# Shaping an antibody interface on a Planctomycetota LSM domain

The surface covered by the binder runs from a helix near the target's N-terminus, across short loops, to a group of β-strands, and it mixes hydrophobic side chains with charged ones. The target is an LSM domain-containing protein from Planctomycetota, and the binder is an antibody Fv. All structures and outcomes described here are model predictions, not experimental measurements.

Target sequence: MGRSVEESLVEELAGLVGRPVVLDTAGSVVYLGTLLKISGAGFWLGDADLHDTSEGHATKEGYILEAKNVGIRVNRKHLFVLRSAVISLSALEDVSDS

Starting Fv: VH: EVQLVESGGGLVQPGGSLRLSCATSGFTFRVSVMSWVRQAPGKGLVWIGEVSANGNYTNYTPSLKDQFTISRDNAKNTLYLQMNSLRAEDTAVYYCTRSFQWFLSSEELLPPYWGQGTLVTVSS VL: DIQMTQSPSSLSASVGDRVTITCRASQDVDNFVNWYQQKPGKAPKLLIYYADNLESGVPSRFSGSGSGTDFTFTISSLQPEDIATYYCQQLMGLYETFGQGTKLEIK

This is the structural model for those sequences.
Amino acid sequence: MGRSVEESLVEELAGLVGRPVVLDTAGSVVYLGTLLKISGAGFWLGDADLHDTSEGHATKEGYILEAKNVGIRVNRKHLFVLRSAVISLSALEDVSDS
Amino acid sequence: EVQLVESGGGLVQPGGSLRLSCATSGFTFRVSVMSWVRQAPGKGLVWIGEVSANGNYTNYTPSLKDQFTISRDNAKNTLYLQMNSLRAEDTAVYYCTRSFQWFLSSEELLPPYWGQGTLVTVSS
Amino acid sequence: DIQMTQSPSSLSASVGDRVTITCRASQDVDNFVNWYQQKPGKAPKLLIYYADNLESGVPSRFSGSGSGTDFTFTISSLQPEDIATYYCQQLMGLYETFGQGTKLEIK
């Protein structure tokens, strides 16, 4: 039976739903947005920013920090991000400026 | 033993409001995404929407979002559906469900559970 | 929104027959499709999850296959207790959607 769940891990992941998050990738692309839903295939974001930092002067971390401080630059009302594209997930409010 | 027990259904006049409750037991409610699904007589299943485990985000089929409000009380392990401005086409059996949930590992699936449903009839 | 188009809408078959029901998604849903059985007056029961995984306690005559947009549900040898309506459901989209259902009857 492949249906076991650890409650504390599930609570941590569930706690991110409804909050602004950062979905980081291996490359220059970063996804910012409100986490709406976690599915087996990936993550649904609302009021999202799909951004390729290779096209600007800011580092990825600088871009993320700016979004924390002044808000997400929404360019997608809804955005689905494949699980395989994501290397880390964090709450935007937890981004450190030092 | 898993139980999802809907209540609050019945006859209501057009334009009226009704609040459905779903009492749950036998699973960890506070980590579960909960949903409402309805089925009009002789018709198929229609997903109404869902509420996140922490209660902070609700998500509705777009054509229904202005009419229905889903909420939950994790202290009471209870899911709610507030229905407003009801019309004859809202006549249906309303099911409380625990959504099928997946986490980072395919081994950690939360299977769906369904209540027996409660009938709402909207008629003069 | 992702639409699920299920066919046929109804089907009659004899005990022992192989029965096949299909669903087509309007967009790629990978393998995130579930199949449900609903008997009259009862809540739906999960039979198959993620296209081809048999739910615990479900008889092995039930199976599913497919990925992407085209999905198939099969009963290898129809039994009298299999009289029901069958639904597919996609779980990829922001809004979950069901197929229209297939009513299965025994001749």

Numbering is sequential along each chain and follows no antibody scheme. Binder residues are marked VH or VL, and unmarked residues belong to the target. Each design is made from, and compared with, the best one so far, called the incumbent.

## 1. Replacements in CDR-L2 and CDR-L3

For VL Glu55→Asp + VL Leu94→Val, the model expects binding to fall sharply. VL Glu55 has no stable contact, whereas VL Leu94 rests against Leu36, Trp44 and His78 on the target's strands and hydrogen-bonds to Lys37 through its backbone. The variant cannot be placed on the target with confidence. The shorter valine may fill this site poorly, but the two replacements are not separated.

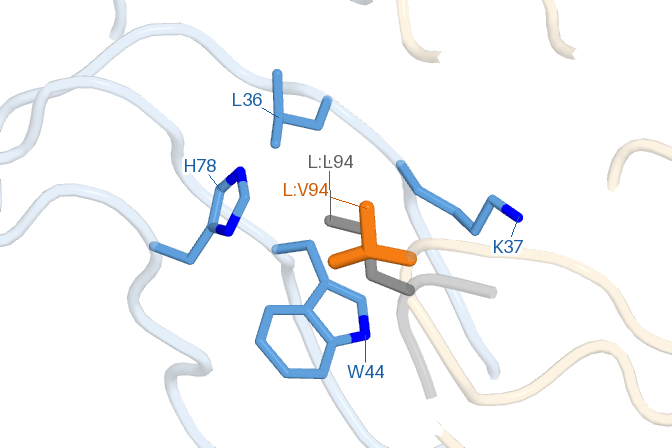
VL Leu94→Val beside Leu36, Lys37, Trp44 and His78, with the old side chain gray, the new one orange and the target's residues blue. The close-ups each come from a single predicted structure, whose polar contacts are dashed; some don't hold up in repeat predictions, and the text doesn't count them.

## 2. A replacement in CDR-H2

The predicted affinity class for VH Tyr57→Val is improved. The tyrosine lies against Leu36, while valine touches both Leu36 and Val17. VH Asn56 and VH Asn59 gain hydrogen bonds to the backbones of Val17 and Leu36, respectively, and VL Leu94 now also leans on Lys37. A compact hydrophobic side chain probably lets the loop settle closer. This design becomes the incumbent.

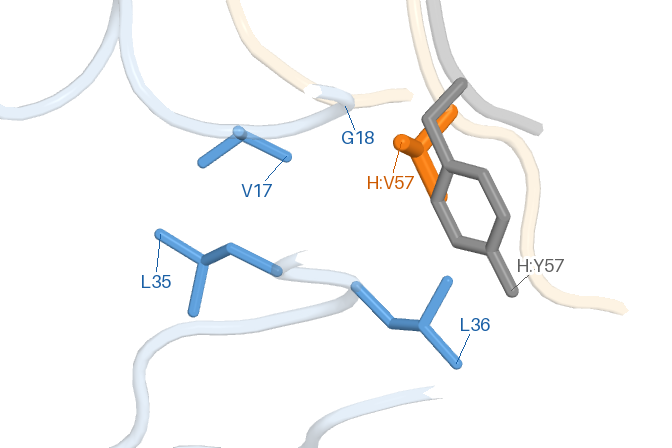
VH Tyr57→Val with Val17, Gly18, Leu35 and Leu36.

## 3. Replacements in CDR-H1, CDR-H3 and CDR-L1

Against the target, the VH Val31→Leu + VH Leu104→Tyr + VL Phe32→Tyr form is predicted to outperform the incumbent. VH Leu31 keeps contact with Glu11 and exchanges Val10 for Glu7, while VH position 104 moves from Val10 to Glu6. VL Tyr32 preserves the ring's fit against Gly40 and Ala41 and adds a hydrogen bond to the Gly40 backbone, as its hydroxyl permits. VH Thr28 loses its hydrogen bond to Glu7. The gain cannot be assigned to one replacement, and all three are carried forward.

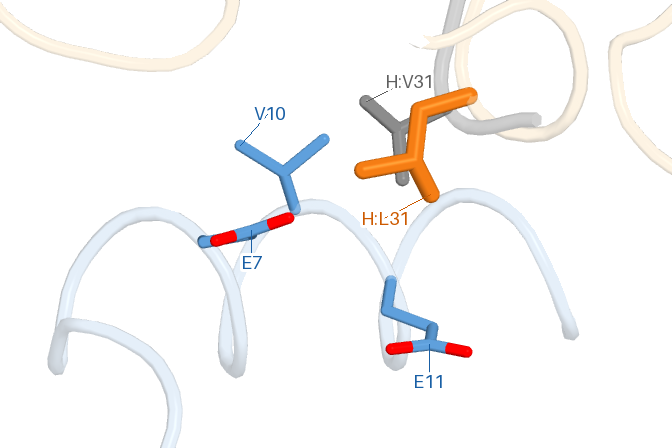
VH Val31→Leu with Glu7, Val10 and Glu11.

## 4. Replacements in CDR-H2, CDR-H3 and CDR-L3

For VH Val57→Arg + VH Tyr104→Leu + VL Tyr95→His, binding is expected to drop steeply. Arginine still meets Val17 and Leu36, but brings a charge to a hydrophobic spot, and VH Asn54 loses its hydrogen bond to the Val17 backbone. VH Leu104 touches Leu9 and makes a backbone hydrogen bond to Glu6. VL His95 gives up a marginal contact with His78. Disturbance of CDR-H2 is one possible cause, and the incumbent stands.

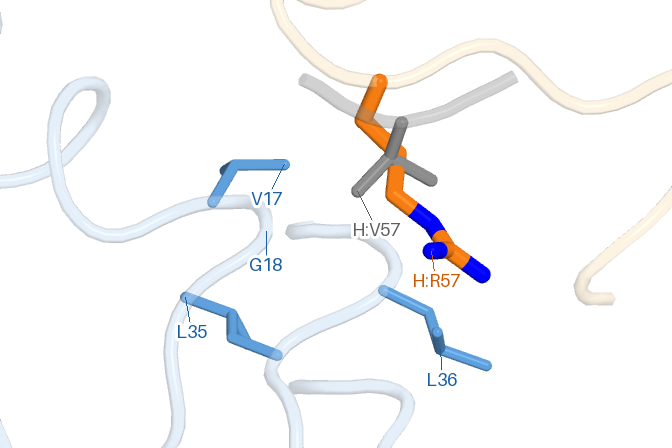
VH Val57→Arg with Val17, Gly18, Leu35 and Leu36.

## 5. Neighbouring replacements in CDR-L3

The predicted affinity class for VL Gly93→Phe + VL Leu94→Ile is compromised. Phenylalanine reaches Trp44, but the glycine's backbone hydrogen bond to Lys37 disappears. Isoleucine retains leucine's contacts except for His78. The added ring apparently does not repay these losses, and neither replacement is kept.

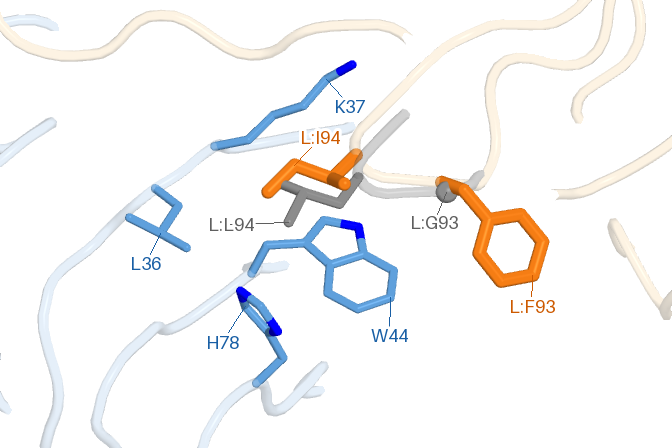
VL Gly93→Phe + VL Leu94→Ile with Leu36, Lys37, Trp44 and His78.

## 6. Replacements in CDR-H2, CDR-H3 and CDR-L3

The VH Val57→Phe + VH Phe103→Thr + VL Leu94→Ile form is predicted to perform far worse than the incumbent. Like the original tyrosine, VH Phe57 meets Leu36 but misses Val17. VH Thr103 abandons Val10 and Ile38. VL Ile94 keeps its backbone bond to Lys37 but lies only against Trp44, and VL Gly93 loses its own bond to Lys37. Hydrophobic contact thins across the interface, which probably explains the fall.

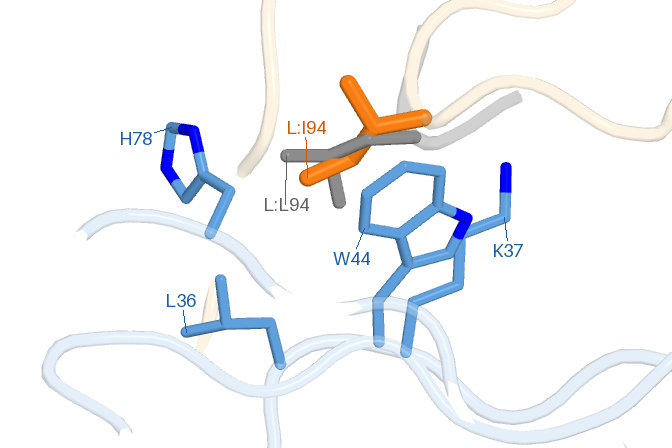
VL Leu94→Ile with Leu36, Lys37, Trp44 and His78.

## 7. Replacements in CDR-H2 and CDR-L3

For VH Ser52→Gly + VH Asn59→Arg + VL Gly93→Asp, the model expects much weaker binding. Glycine forfeits the serine's contact with Val17. VH Arg59 still bonds to the Leu36 backbone, but sets a positive charge against Lys37, and VH Glu50 no longer nestles against that lysine. VL Asp93 keeps the existing backbone bond and adds no salt bridge. Repulsion near Lys37 may contribute to the decline.

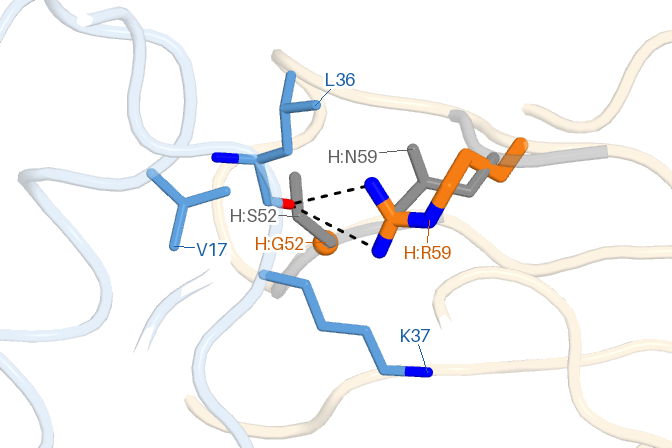
VH Ser52→Gly + VH Asn59→Arg with Val17, Leu36 and Lys37.

## 8. A replacement in CDR-H3

The predicted affinity class for VH Trp102→Ser is essentially unaltered. Tryptophan lies against Gly40, whereas serine only grazes Ser39 and Gly40. Meanwhile VH Tyr104 gains a backbone hydrogen bond to Arg83, and VH Arg30 is no longer close to the like-charged Arg3. Either the large ring contributes little or these adjustments offset its removal. The incumbent keeps its tryptophan.

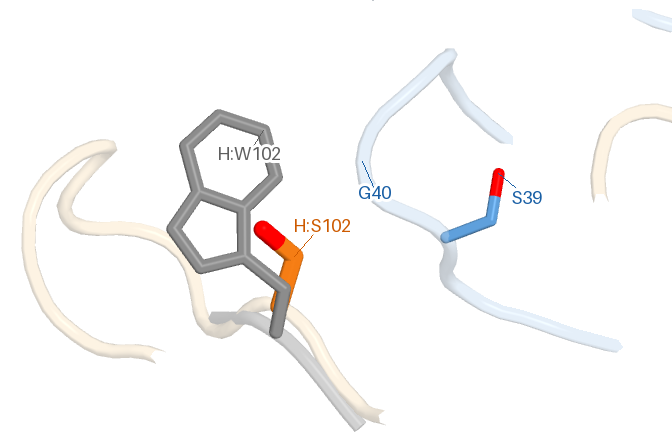
VH Trp102→Ser with Ser39 and Gly40.

## 9. Replacements in CDR-L1 and CDR-L3

The VL Tyr32→Asn + VL Glu96→Arg form is predicted to bind less well than the incumbent. Asparagine loses the hydrogen bond and the ring's cover over the Gly40 loop, only brushing Ala41. VL Arg96 turns a salt bridge with Lys37 into a meeting of like charges, and VH Glu50 loses its close fit against the lysine. Either replacement could account for the result.

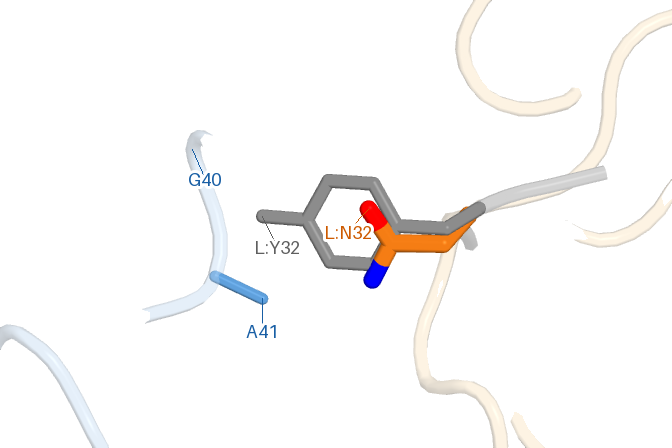
VL Tyr32→Asn with Gly40 and Ala41.

## 10. A replacement in CDR-L3

For VL Gly93→Tyr, the model expects binding to fall. Tyrosine keeps the backbone bond to Lys37 and adds contact with Trp44, but the adjacent VL Met92 comes away from Ala41. Since this replacement is made alone, it shows that an extra contact need not help. Glycine may allow a loop shape that larger residues disturb, consistent with the phenylalanine and aspartate designs.

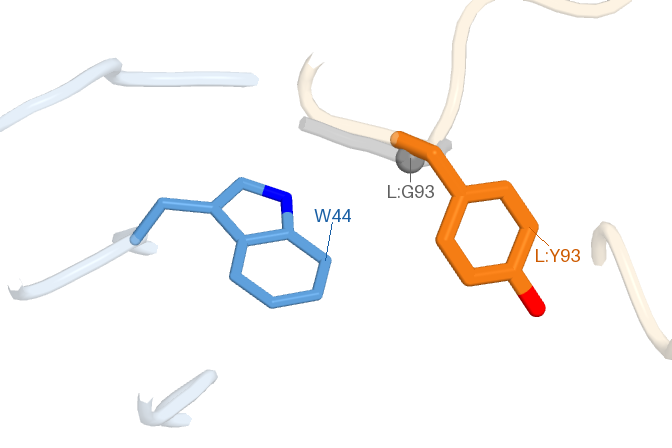
VL Gly93→Tyr with Trp44.

## 11. Replacements in CDR-H2 and CDR-L3

The predicted affinity class for VH Glu50→Met + VL Gly93→Tyr is compromised. VL Tyr93 makes the same contacts as in design 10. Uncharged methionine loses the salt bridge to Lys37 and only skims Val17 and Leu36. The binder shifts, bringing VH Leu31 onto Gly15 and VH Val33 onto Val17, while VH Arg30 loses its salt bridge to Glu11 and VH Asn54 its bonds to the Ala14 and Val17 backbones. VH Glu50 may help fix the orientation, although the tyrosine is unfavorable even alone.

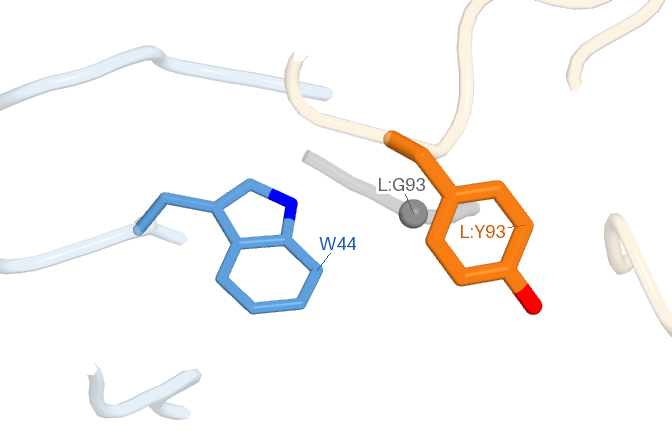
VL Gly93→Tyr with Trp44.

## 12. Replacements across the VH loops

The VH Arg30→Lys + VH Val57→Tyr + VH Phe103→Thr form is predicted to fall far below the incumbent. Lysine avoids the repulsion with Arg3 but fails to keep the salt bridge to Glu11, despite its positive charge. VH Tyr57 gives up Val17, reversing the replacement favored in design 2. VH Thr103 loses Ile38 and scarcely reaches Val10, suggesting again that a small polar residue serves this hydrophobic patch poorly.

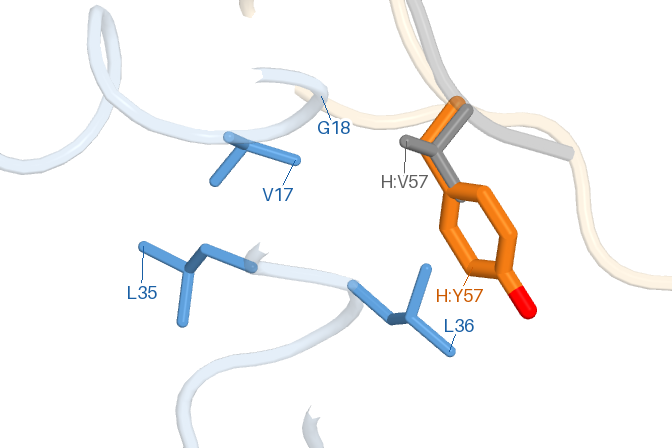
VH Val57→Tyr with Val17, Gly18, Leu35 and Leu36.

## 13. Replacements in CDR-H1, CDR-H2 and CDR-L3

For VH Leu31→Asn + VH Glu50→Gln + VL Leu94→Thr, binding is expected to fall sharply. The replacements remove a leucine beside Glu7 and Glu11, a negative charge paired with Lys37, and the leucine spanning the strands. No reliable binding arrangement emerges, so new contacts cannot be described, nor the loss traced to one position.

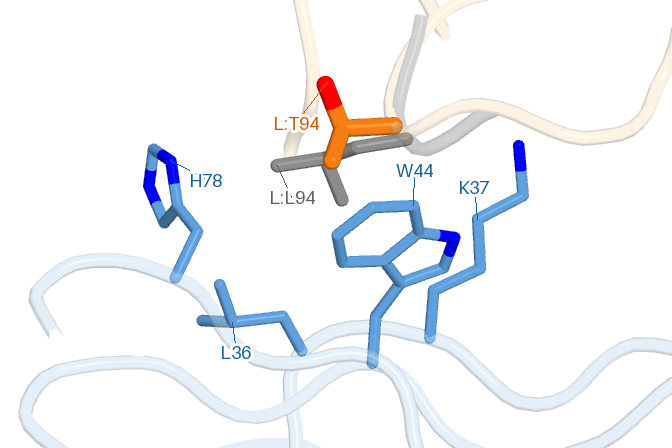
VL Leu94→Thr, laid onto the incumbent's pose, with Leu36, Lys37, Trp44 and His78.

## 14. Replacements in CDR-H2 and CDR-L3

The predicted affinity class for VH Glu50→Asp + VL Leu91→Phe + VL Leu94→Phe is compromised. The shorter aspartate preserves the salt bridge but no longer lies along Lys37. VL Phe94 covers Leu36, Trp44 and His78, yet loses both its packing and its backbone bond with Lys37. VL position 91 makes no lasting contact in either form. VH Tyr104 and VH Ser105 gain backbone bonds to Glu6, which seem insufficient to offset the looser hold on the lysine.

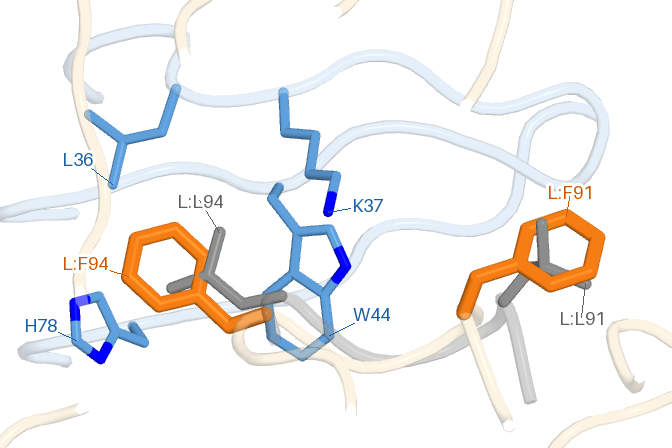
VL Leu91→Phe + VL Leu94→Phe with Leu36, Lys37, Trp44 and His78.

## 15. Replacements in CDR-H2 and CDR-H3

The VH Asn59→Lys + VH Tyr104→Gln + VH Glu108→Val form is predicted to perform much worse than the incumbent. VH Val108 removes a repulsion with Glu6 and meets Glu6 and Val10, while VH Gln104 leaves Glu6 and only grazes Gly40 and Arg83. VH Lys59 retains the bond to the Leu36 backbone but presses against Lys37, which loses its contacts with VH Glu50, including the salt bridge, and its hydrogen bond with VL Leu94. As with arginine, a long cationic side chain here seems to disrupt the lysine's partners.

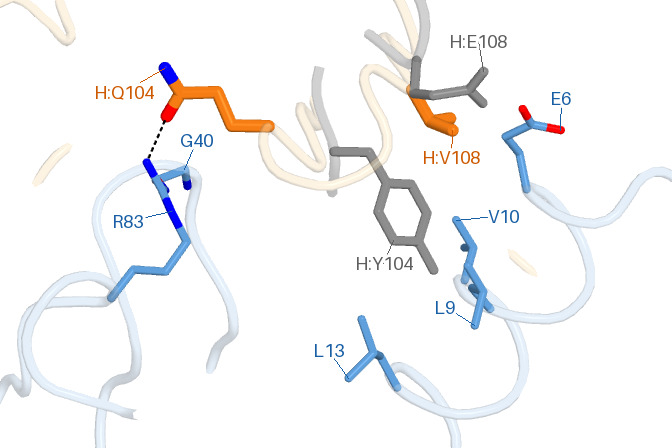
VH Tyr104→Gln + VH Glu108→Val with Glu6, Leu9, Val10, Leu13, Gly40 and Arg83.

## 16. Replacements in CDR-H3

For VH Phe103→Ile + VH Ser105→Pro, the model expects binding to rise. Isoleucine holds Val10 and releases Ile38, which VH Tyr104 takes up. Where serine has no stable contact, proline lies against Leu9, Val10 and Leu13 on the helix. VH Ser106 reaches Glu6, VH Glu107 forms a salt bridge with Arg83, and VH Glu108 no longer sits near Glu6. Proline's nonpolar, rigid ring may help reorganize the loop, though its effect is not isolated. Both replacements are kept.

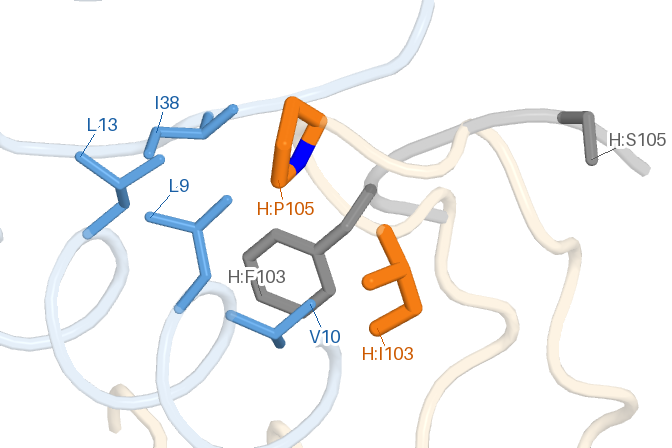
VH Phe103→Ile + VH Ser105→Pro with Leu9, Val10, Leu13 and Ile38.

## The final design and what the target favors

Design 16 is the best overall, with a confidently modelled interface and far better predicted binding than the start. It carries VH Val31→Leu + VH Tyr57→Val + VH Phe103→Ile + VH Leu104→Tyr + VH Ser105→Pro + VL Phe32→Tyr.

Final Fv: VH: EVQLVESGGGLVQPGGSLRLSCATSGFTFRLSVMSWVRQAPGKGLVWIGEVSANGNVTNYTPSLKDQFTISRDNAKNTLYLQMNSLRAEDTAVYYCTRSFQWIYPSEELLPPYWGQGTLVTVSS VL: DIQMTQSPSSLSASVGDRVTITCRASQDVDNYVNWYQQKPGKAPKLLIYYADNLESGVPSRFSGSGSGTDFTFTISSLQPEDIATYYCQQLMGLYETFGQGTKLEIK

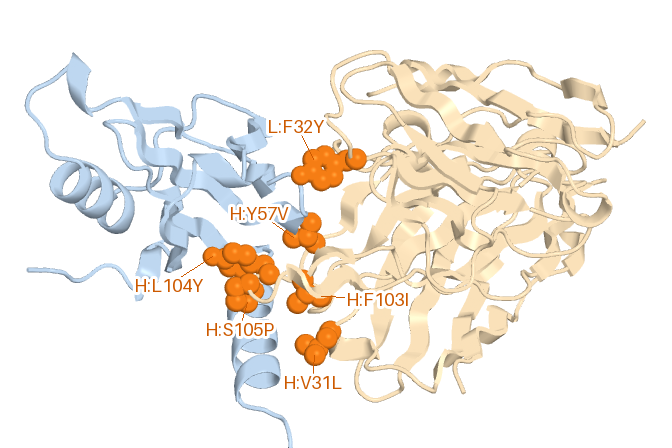
The whole final complex, with the target pale blue, the binder pale orange and side chains that differ from the start as orange spheres.

On the strands, the predictions favor flanking Lys37 with acidic VH Glu50 and VL Glu96, and keeping VL Gly93 and VL Leu94 for backbone bonds and a close fit over Leu36, Trp44 and His78. Beside Val17 and Leu36, they favor compact VH Val57 among asparagines that bond to the target's backbone. VL Tyr32 supplies both a ring and a hydrogen bond at Gly40.

Along the helix, they favor hydrophobic cover from VH Ile103, VH Pro105 and VH Tyr104, the last reaching Leu13, Ile38, Phe43 and Leu89 in the final model. VH Arg30 and VH Glu107 add complementary charges for Glu11 and Arg83, while VH position 102 tolerates serine.

The predictions disfavor positive charge near Lys37, bulk at VH 57 or VL 93, threonine at VH 103, and the tested alternatives to VL Leu94. Only the tyrosines at VH 57 and VL 93 are judged singly, so the other cautions remain inferences from combined replacements.